# Designing a minibinder for a bacterial exonuclease domain-containing protein

Target, a bacterial exonuclease domain-containing protein (possibly a single domain of it): MPIIIVWDTEYTTWDGAMARGWSGEGEYRELVQLAAQKLDLSSGEILDVMDIFVRPVRNPELSDCFKDLTAITQEQVDKQGLSFAEAYQQFKEFAGDTPCFSYGMDCVILQEGCVLNDMVYDLRCPFLDATVFIKNAGIDVRQYTSGTVSKAFDIDLPGHVHNAMHDVDSLTQALCALHKKLPVKVA

Starting binder, 66 residues: MDDSDDEDEKKKQKKKKKEKLLKKAEKKYDELQKSSGKKPTKKTVELIKEILDLLFEATWILKTSQ

A model of the two together, with the target as the first chain:
């Protein structure tokens, strides 16, 4: 059974932060939401899910830019957020050895979070950039995000783009559709 | 003692085989990543499938396959 994880993160940001590479004073990419689906890639059956909020420590007050982009509220993070260490441990247990696919390399957010929290990064599951597979199937990945890429396979999903679980659903559908187009193993 | 069911020794042997398969998958993934990706070819589609097959053999499915 080809079991994979599709996952997505939302992390703190500010106007122009991407162009600056988060080089502004006190700018860090701190995890705020982590969503993941574990699934059978061949059937599309969802086997387990994870959707958690995380409290950033360097920038505990969320910027207006982040809140406008994600629709995540300060109250959600303040009341429901785990520590980074708790979230990291939950993801580690969820993932085990299962291959993890994200739109881009979201594992960098976990690596940076480990540095900020004086933790050793020790995840052993494979992390793969799903855009590498999708672009080599003939799709211009620059025209999509994780939350919209299902549309490249003529799949429209209800819900809010920039919600991590919605964005996971979009990428999951895209990867399942891509997998169905692959040839059966030939003798 | 049942030497065929020494689970610690079998796990170490499977771990070594898993690491070899993951390294092979990583090499093929790097090859795919260097592709321009402008149009799919039979070769790029086969490479995608090879990478997925190696990952599935090496990881969860390898540990649980009969």

The binder lays two helices and their connecting loop across a largely nonpolar site. The target contributes strand residues Ile4, Phe101 and Leu128, helix residues Val132, Phe133 and Asn136, and loop residues Pro2, Pro99, Pro126 and Leu182, with Asp97 at the edge.

All structures and changes in binding here come from computation, not experiment. Mutations are always in the binder. Each variant is built on and compared with the template, the best design so far, which changes only when a variant outperforms it.

## Leu55Met

What happens when this helix 2 leucine becomes methionine?

Prediction: The variant ranks lower. Leu55 rests against target Pro99, Pro126 and Leu128, whereas the methionine variant cannot be placed reliably. Both side chains are nonpolar, so leucine's branched shape may matter.

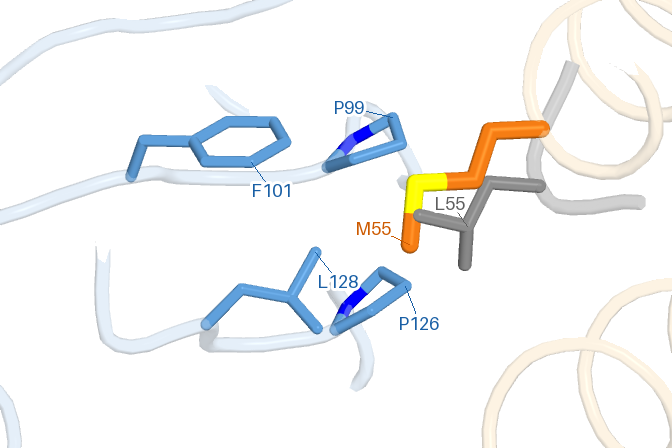
Leu55Met beside target Pro99, Phe101, Pro126 and Leu128, with the old side chain gray, the new one orange and target residues blue. Only one of the repeated predictions is pictured each time, with dashes for its possible hydrogen bonds; some don't hold up in repeat predictions, and the text doesn't count them.

## Gln33Trp + Thr44Ile + Phe56Ser

How does the binder respond to these mutations across both helices?

Prediction: Computed binding drops sharply, and the pose becomes uncertain. In the template, Gln33 touches target Val132, Thr44 grazes target Asn136, and Phe56 covers target Pro2 and Ile4. Added bulk or a hydroxyl facing nonpolar residues could be responsible, but the effects cannot be separated.

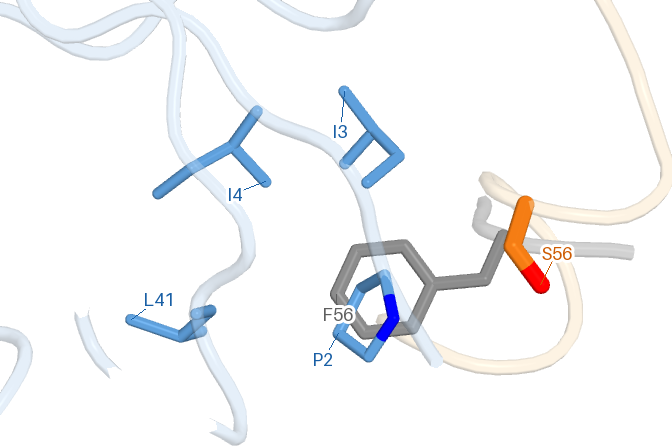
Phe56Ser near target Pro2, Ile3, Ile4 and Leu41.

## Ile48Glu + Leu55Gly

What do glutamate and glycine do in helix 2?

Prediction: The loss is large, with no dependable pose. Ile48 sits among target Phe133, Asn136 and Leu182, where a charge would probably be costly to bury. Glycine removes the packing side chain of Leu55 and tends to loosen helices. Either could hurt.

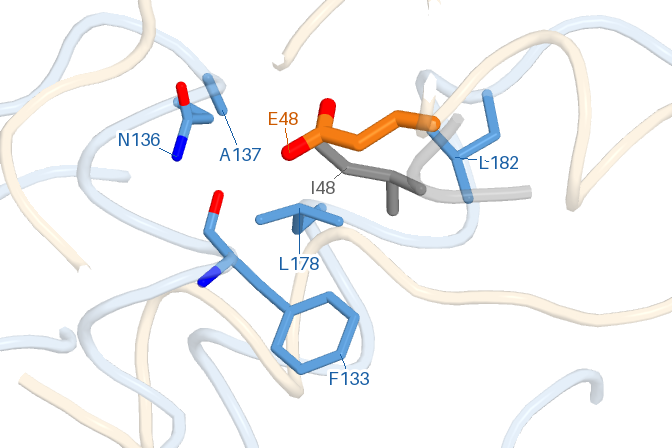
Ile48Glu near target Phe133, Asn136 and Leu182, with the variant laid onto the earlier pose.

## Gln33Lys

How does lysine compare with glutamine here in helix 1?

Prediction: It outperforms in silico and becomes the template. Lys33 lies against target Val132 just as glutamine does, while target Pro126 trades contact with binder Leu55 for binder Leu22. No new salt bridge appears, and the contacts leave the gain unexplained.

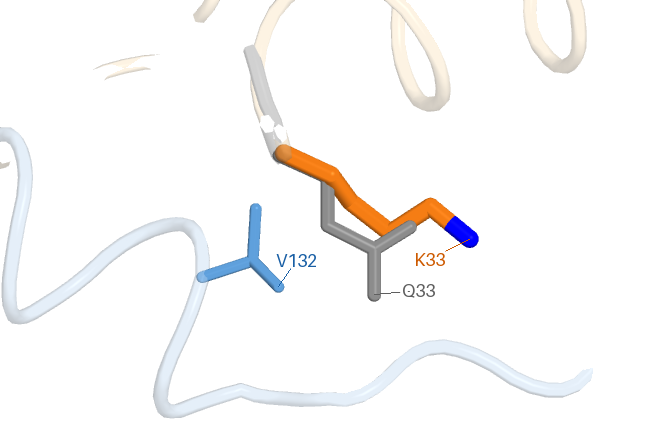
Gln33Lys beside target Val132.

## Glu26Met + Phe56Ala

What follows from one mutation in each helix?

Prediction: Computed binding goes up, and both mutations carry forward. Glu26 has no stable partner, but Met26 reaches target Pro126 and Leu128, a nonpolar patch suited to methionine. Ala56 keeps target Pro2 while giving up Ile4 and Leu41, and binder Ile61 now meets target Ile3. The smaller residue may let helix 2 settle closer, though neither mutation is tested alone.

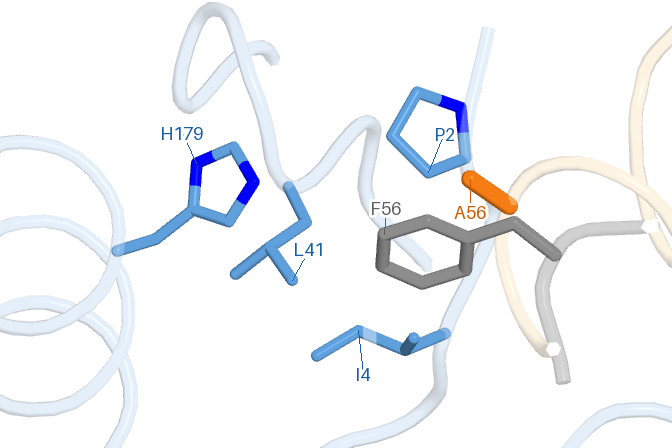
Phe56Ala near target Pro2, Ile4, Leu41 and His179.

## Leu32Glu

What is the effect of glutamate at this helix 1 position?

Prediction: The variant ranks far lower and adopts a different pose. Leu32 nestles against target Val132, Phe133 and Asn136. Glu32 instead lies by target Met105, Cys107 and Phe127, hydrogen bonding to Tyr121. The original patch probably cannot accommodate a carboxylate.

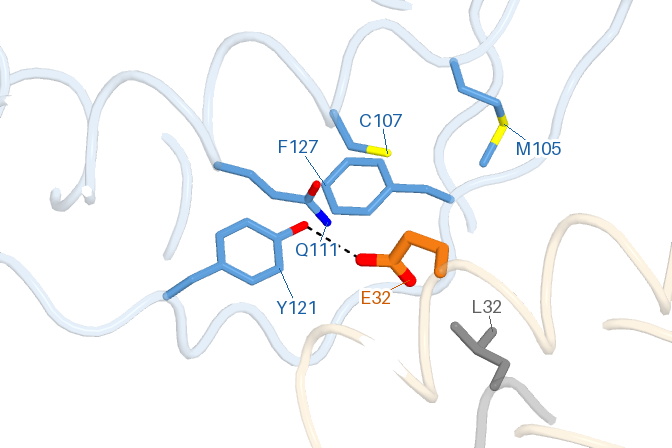
Leu32Glu near target Met105, Cys107, Tyr121 and Phe127, with the old binder laid onto the new pose.

## Tyr29Trp + Lys49Ala + Leu55Ile

How do a larger ring, a shorter side chain and a leucine isomer fare together?

Prediction: They underperform badly in silico. Trp29 keeps tyrosine's packing partners and adds target Phe101, but loses the hydrogen bond to the target Asp129 backbone. Ala49 lets go of target Leu182 and Lys185, and Ile55 holds target Pro99 without Phe101. The ring's wider reach evidently does not offset the combined costs.

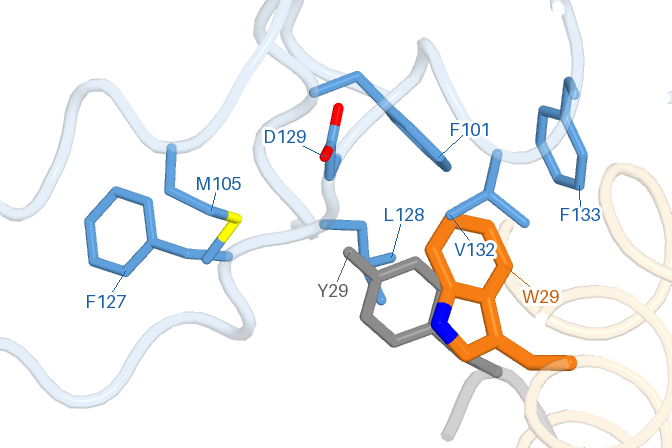
Tyr29Trp among target Phe101, Leu128, Asp129, Val132 and Phe133.

## Leu22Glu

What does glutamate do at this position in helix 1?

Prediction: The ranking is essentially unchanged, so the template stays. Glu22 touches target Pro126 as leucine does, and small gains and losses occur elsewhere. Unlike position 32, this spot is probably exposed enough to keep a charge in water.

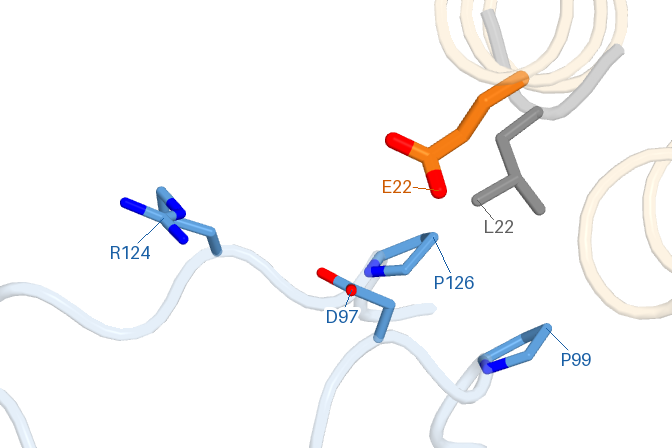
Leu22Glu near target Asp97, Pro99, Arg124 and Pro126.

## Leu32Ile + Ser35Thr + Leu55Ala

What comes of three chemically modest mutations?

Prediction: The binder is predicted to bind much worse, and its placement is unreliable. Ile32 moves a branch toward the backbone where leucine fits target Val132 and Phe133. Ala55 shortens the side chain facing target Pro99 and Phe101. Ser35 only brushes the target, so the leucines are the likelier causes.

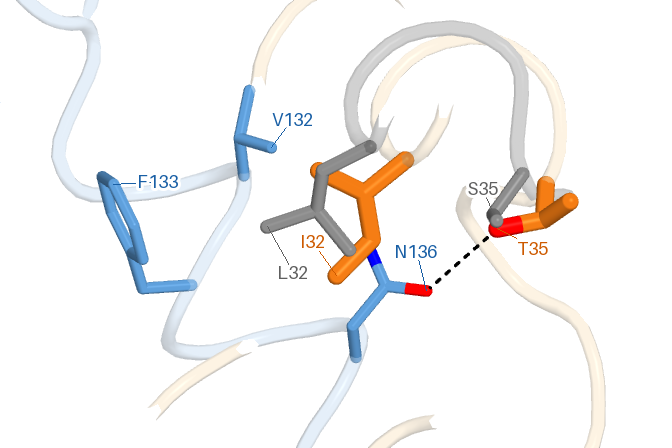
Leu32Ile and Ser35Thr near target Val132, Phe133 and Asn136.

## Glu50Pro

How does proline fare at this helix 2 position?

Prediction: Computed binding goes down. Neither residue steadily touches the target, yet the pose shifts: binder Lys18 leaves target Asp97, and binder Met26 leaves target Pro126. Proline lacks the backbone hydrogen that a helix needs, so distortion probably spreads to the interface.

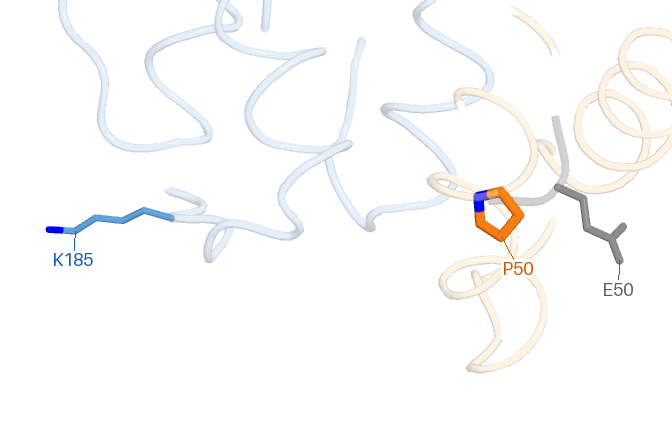
Glu50Pro near target Lys185.

## Ser35Thr + Ile51His

What results from threonine in helix 1 and histidine in helix 2?

Prediction: The pair brings a large predicted loss. Thr35 gains a hydrogen bond to target Asn136, but His51 hardly reaches target Phe133, which Ile51 lies against. A polar ring may suit this nonpolar spot poorly, although threonine cannot be cleared of blame.

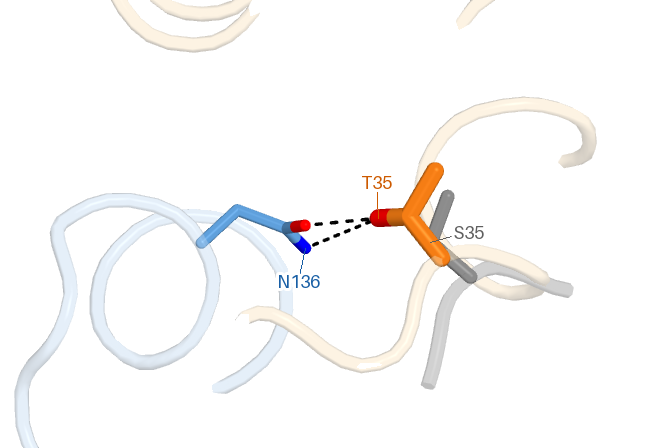
Ser35Thr beside target Asn136.

## Glu46Lys + Ile48Pro + Thr59Ser

What do these three mutations along helix 2 do?

Prediction: The variant ranks much lower. Position 46 stays off the target, and Pro48 retains isoleucine's partners but probably strains the helix. Ser59 loses threonine's hydrogen bond to the target Ile3 backbone and only skims Ile3 and Pro99, perhaps for want of the methyl group.

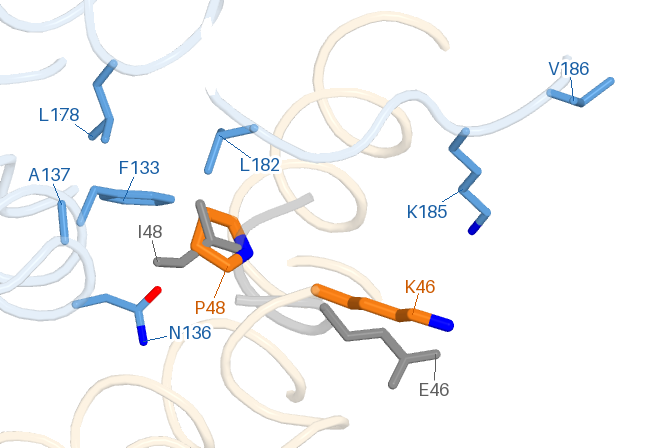
Ile48Pro and Glu46Lys near target Phe133, Asn136, Leu182 and Lys185.

## Glu46Tyr + Glu50Asp + Leu55Trp

How does helix 2 fare with two aromatics and a shorter acid?

Prediction: Computed binding falls steeply, although every new residue gains contacts. Tyr46 meets target Pro183, Asp50 forms a salt bridge with target Lys185, and Trp55 extends to target Leu128 and Phe133. However, binder Thr59 loses its hydrogen bond to target Ile3 and its contact with Pro99. The bulky tryptophan may wedge that end of the helix away.

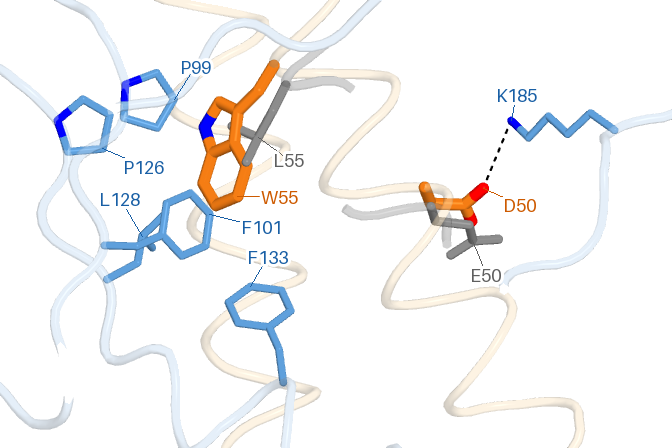
Leu55Trp and Glu50Asp near target Pro99, Phe101, Leu128, Phe133 and Lys185.

## Ser35Leu + Leu52Phe + Trp60Val

What follows from these three nonpolar replacements?

Prediction: The variant is predicted to bind better, and all three enter the template. Leu52 touches target Leu41 and His179; Phe52 also reaches Phe101, Phe133, Leu178 and Leu182, apparently filling a hydrophobic pocket. Leu35 and Val60 make no lasting contact, while binder Ser36 and Thr44 gain hydrogen bonds to target Asn136. Phe52 is the most plausible contributor, though it is not isolated.

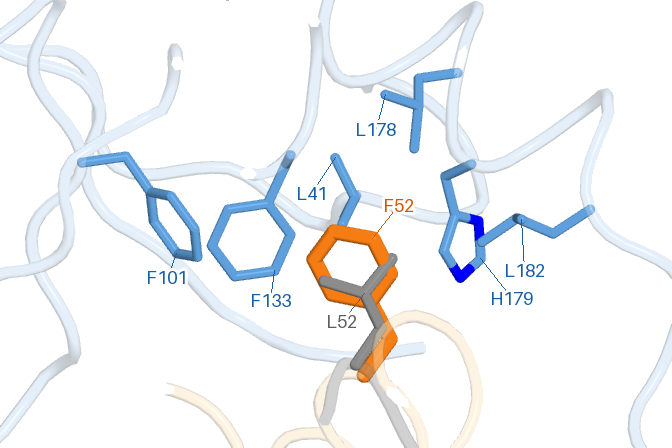
Leu52Phe among target Leu41, Phe101, Phe133, Leu178, His179 and Leu182.

## Lys18Phe + Ile51Ala

What if helix 1 gains a ring while helix 2 loses bulk?

Prediction: Computed binding holds about level, and neither mutation is kept. Phe18 still touches target Asp97 without lysine's salt bridge, and Ala51 still meets target Phe133. Unless the effects cancel, the bridge is dispensable and position 51 tolerates a small nonpolar residue.

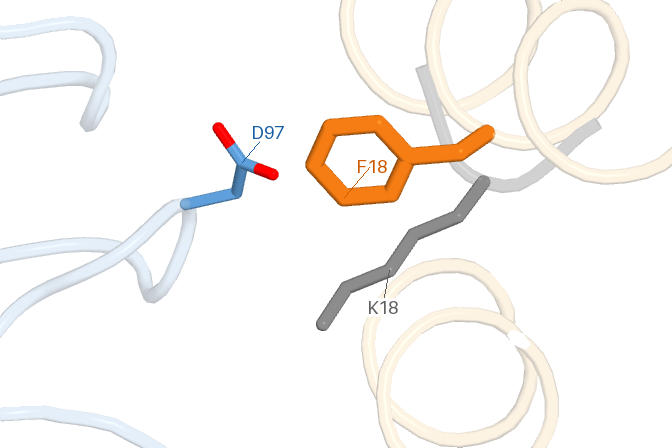
Lys18Phe beside target Asp97.

## Lys38Tyr + Ile48Val + Lys49Ala

How does a loop tyrosine combine with two shorter residues in helix 2?

Prediction: The variant ranks about the same and is not adopted. Tyr38 finds target Lys135 and Arg142, where Lys38 has no steady partner. Val48 preserves isoleucine's contacts, while Ala49 loses target Pro183 and scarcely touches Leu182. The new loop contacts may balance that loss.

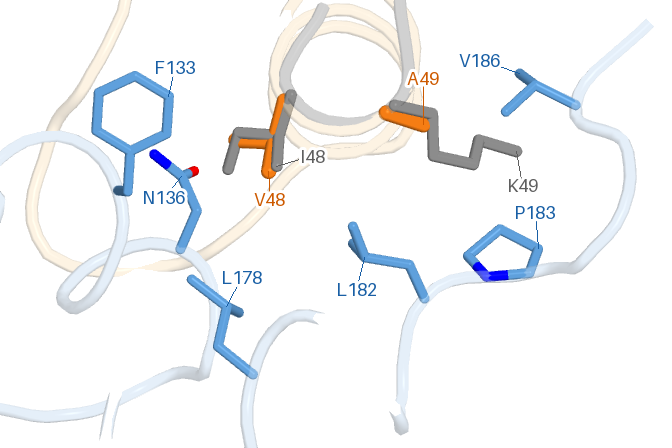
Ile48Val and Lys49Ala near target Phe133, Asn136, Leu182 and Pro183.

## Tyr29Phe + Pro40Arg + Lys49Gly

What comes of mutating both helices and the loop between them?

Prediction: The variant underperforms in silico. Phe29 keeps the ring's packing but has no hydroxyl to bond with the target Asp129 backbone. Arg40 touches target Ala137 in place of proline's Asn136 and Gly138, and Gly49 gives up most of lysine's contact. Binder Ser36 also loses its hydrogen bond to target Asn136. A missing hydroxyl and a looser backbone could both contribute.

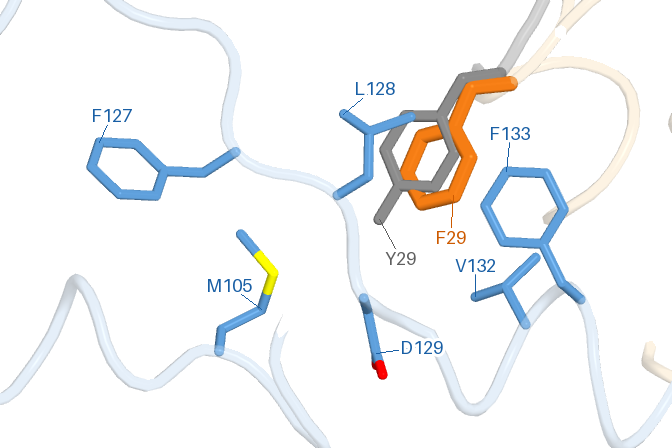
Tyr29Phe near target Leu128, Asp129, Val132 and Phe133.

## The best design

The best design carries Glu26Met, Gln33Lys, Ser35Leu, Leu52Phe, Phe56Ala and Trp60Val. It ranks far higher than the start, and its interface is modelled with confidence.

Final sequence: MDDSDDEDEKKKQKKKKKEKLLKKAMKKYDELKKLSGKKPTKKTVELIKEIFDLLAEATVILKTSQ

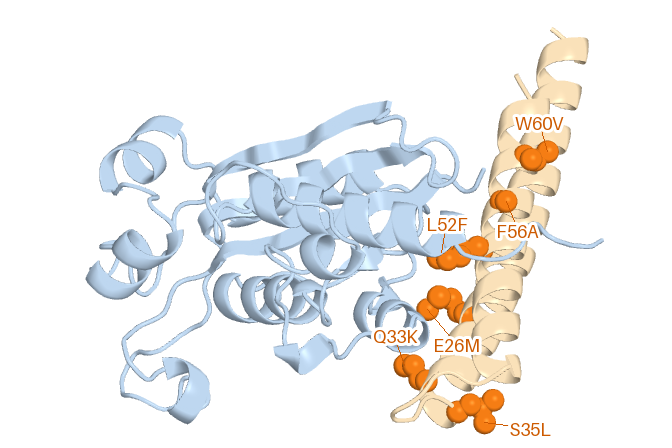
The final complex, with the target pale blue, the binder pale orange and side chains that differ from the start as orange spheres.

## What the predictions favor

The predictions favor well-fitted nonpolar side chains around target Phe133 and Phe101. On binder helix 1, that means leucine at 32 and tyrosine at 29, whose hydroxyl can bond to the target Asp129 backbone. Methionine at 26 extends the interface over target Pro126 and Leu128, and lysine is preferred to glutamine at 33.

On binder helix 2, they favor isoleucine or valine at 48, a nonpolar residue at 51, phenylalanine in the pocket at 52, and leucine at 55, where every variant with a replacement ranks lower. Alanine suffices at 56. Binder Thr59 supplies a hydrogen bond to the target Ile3 backbone, and binder Ser36 and Thr44 bond to target Asn136. Binder positions 18 and 22 appear more forgiving. Many of these preferences rest on combined mutations and remain tentative.

The predictions argue against charge at binder position 32 and probably 48, proline within helix 2, and bulk that adds contacts while displacing existing ones.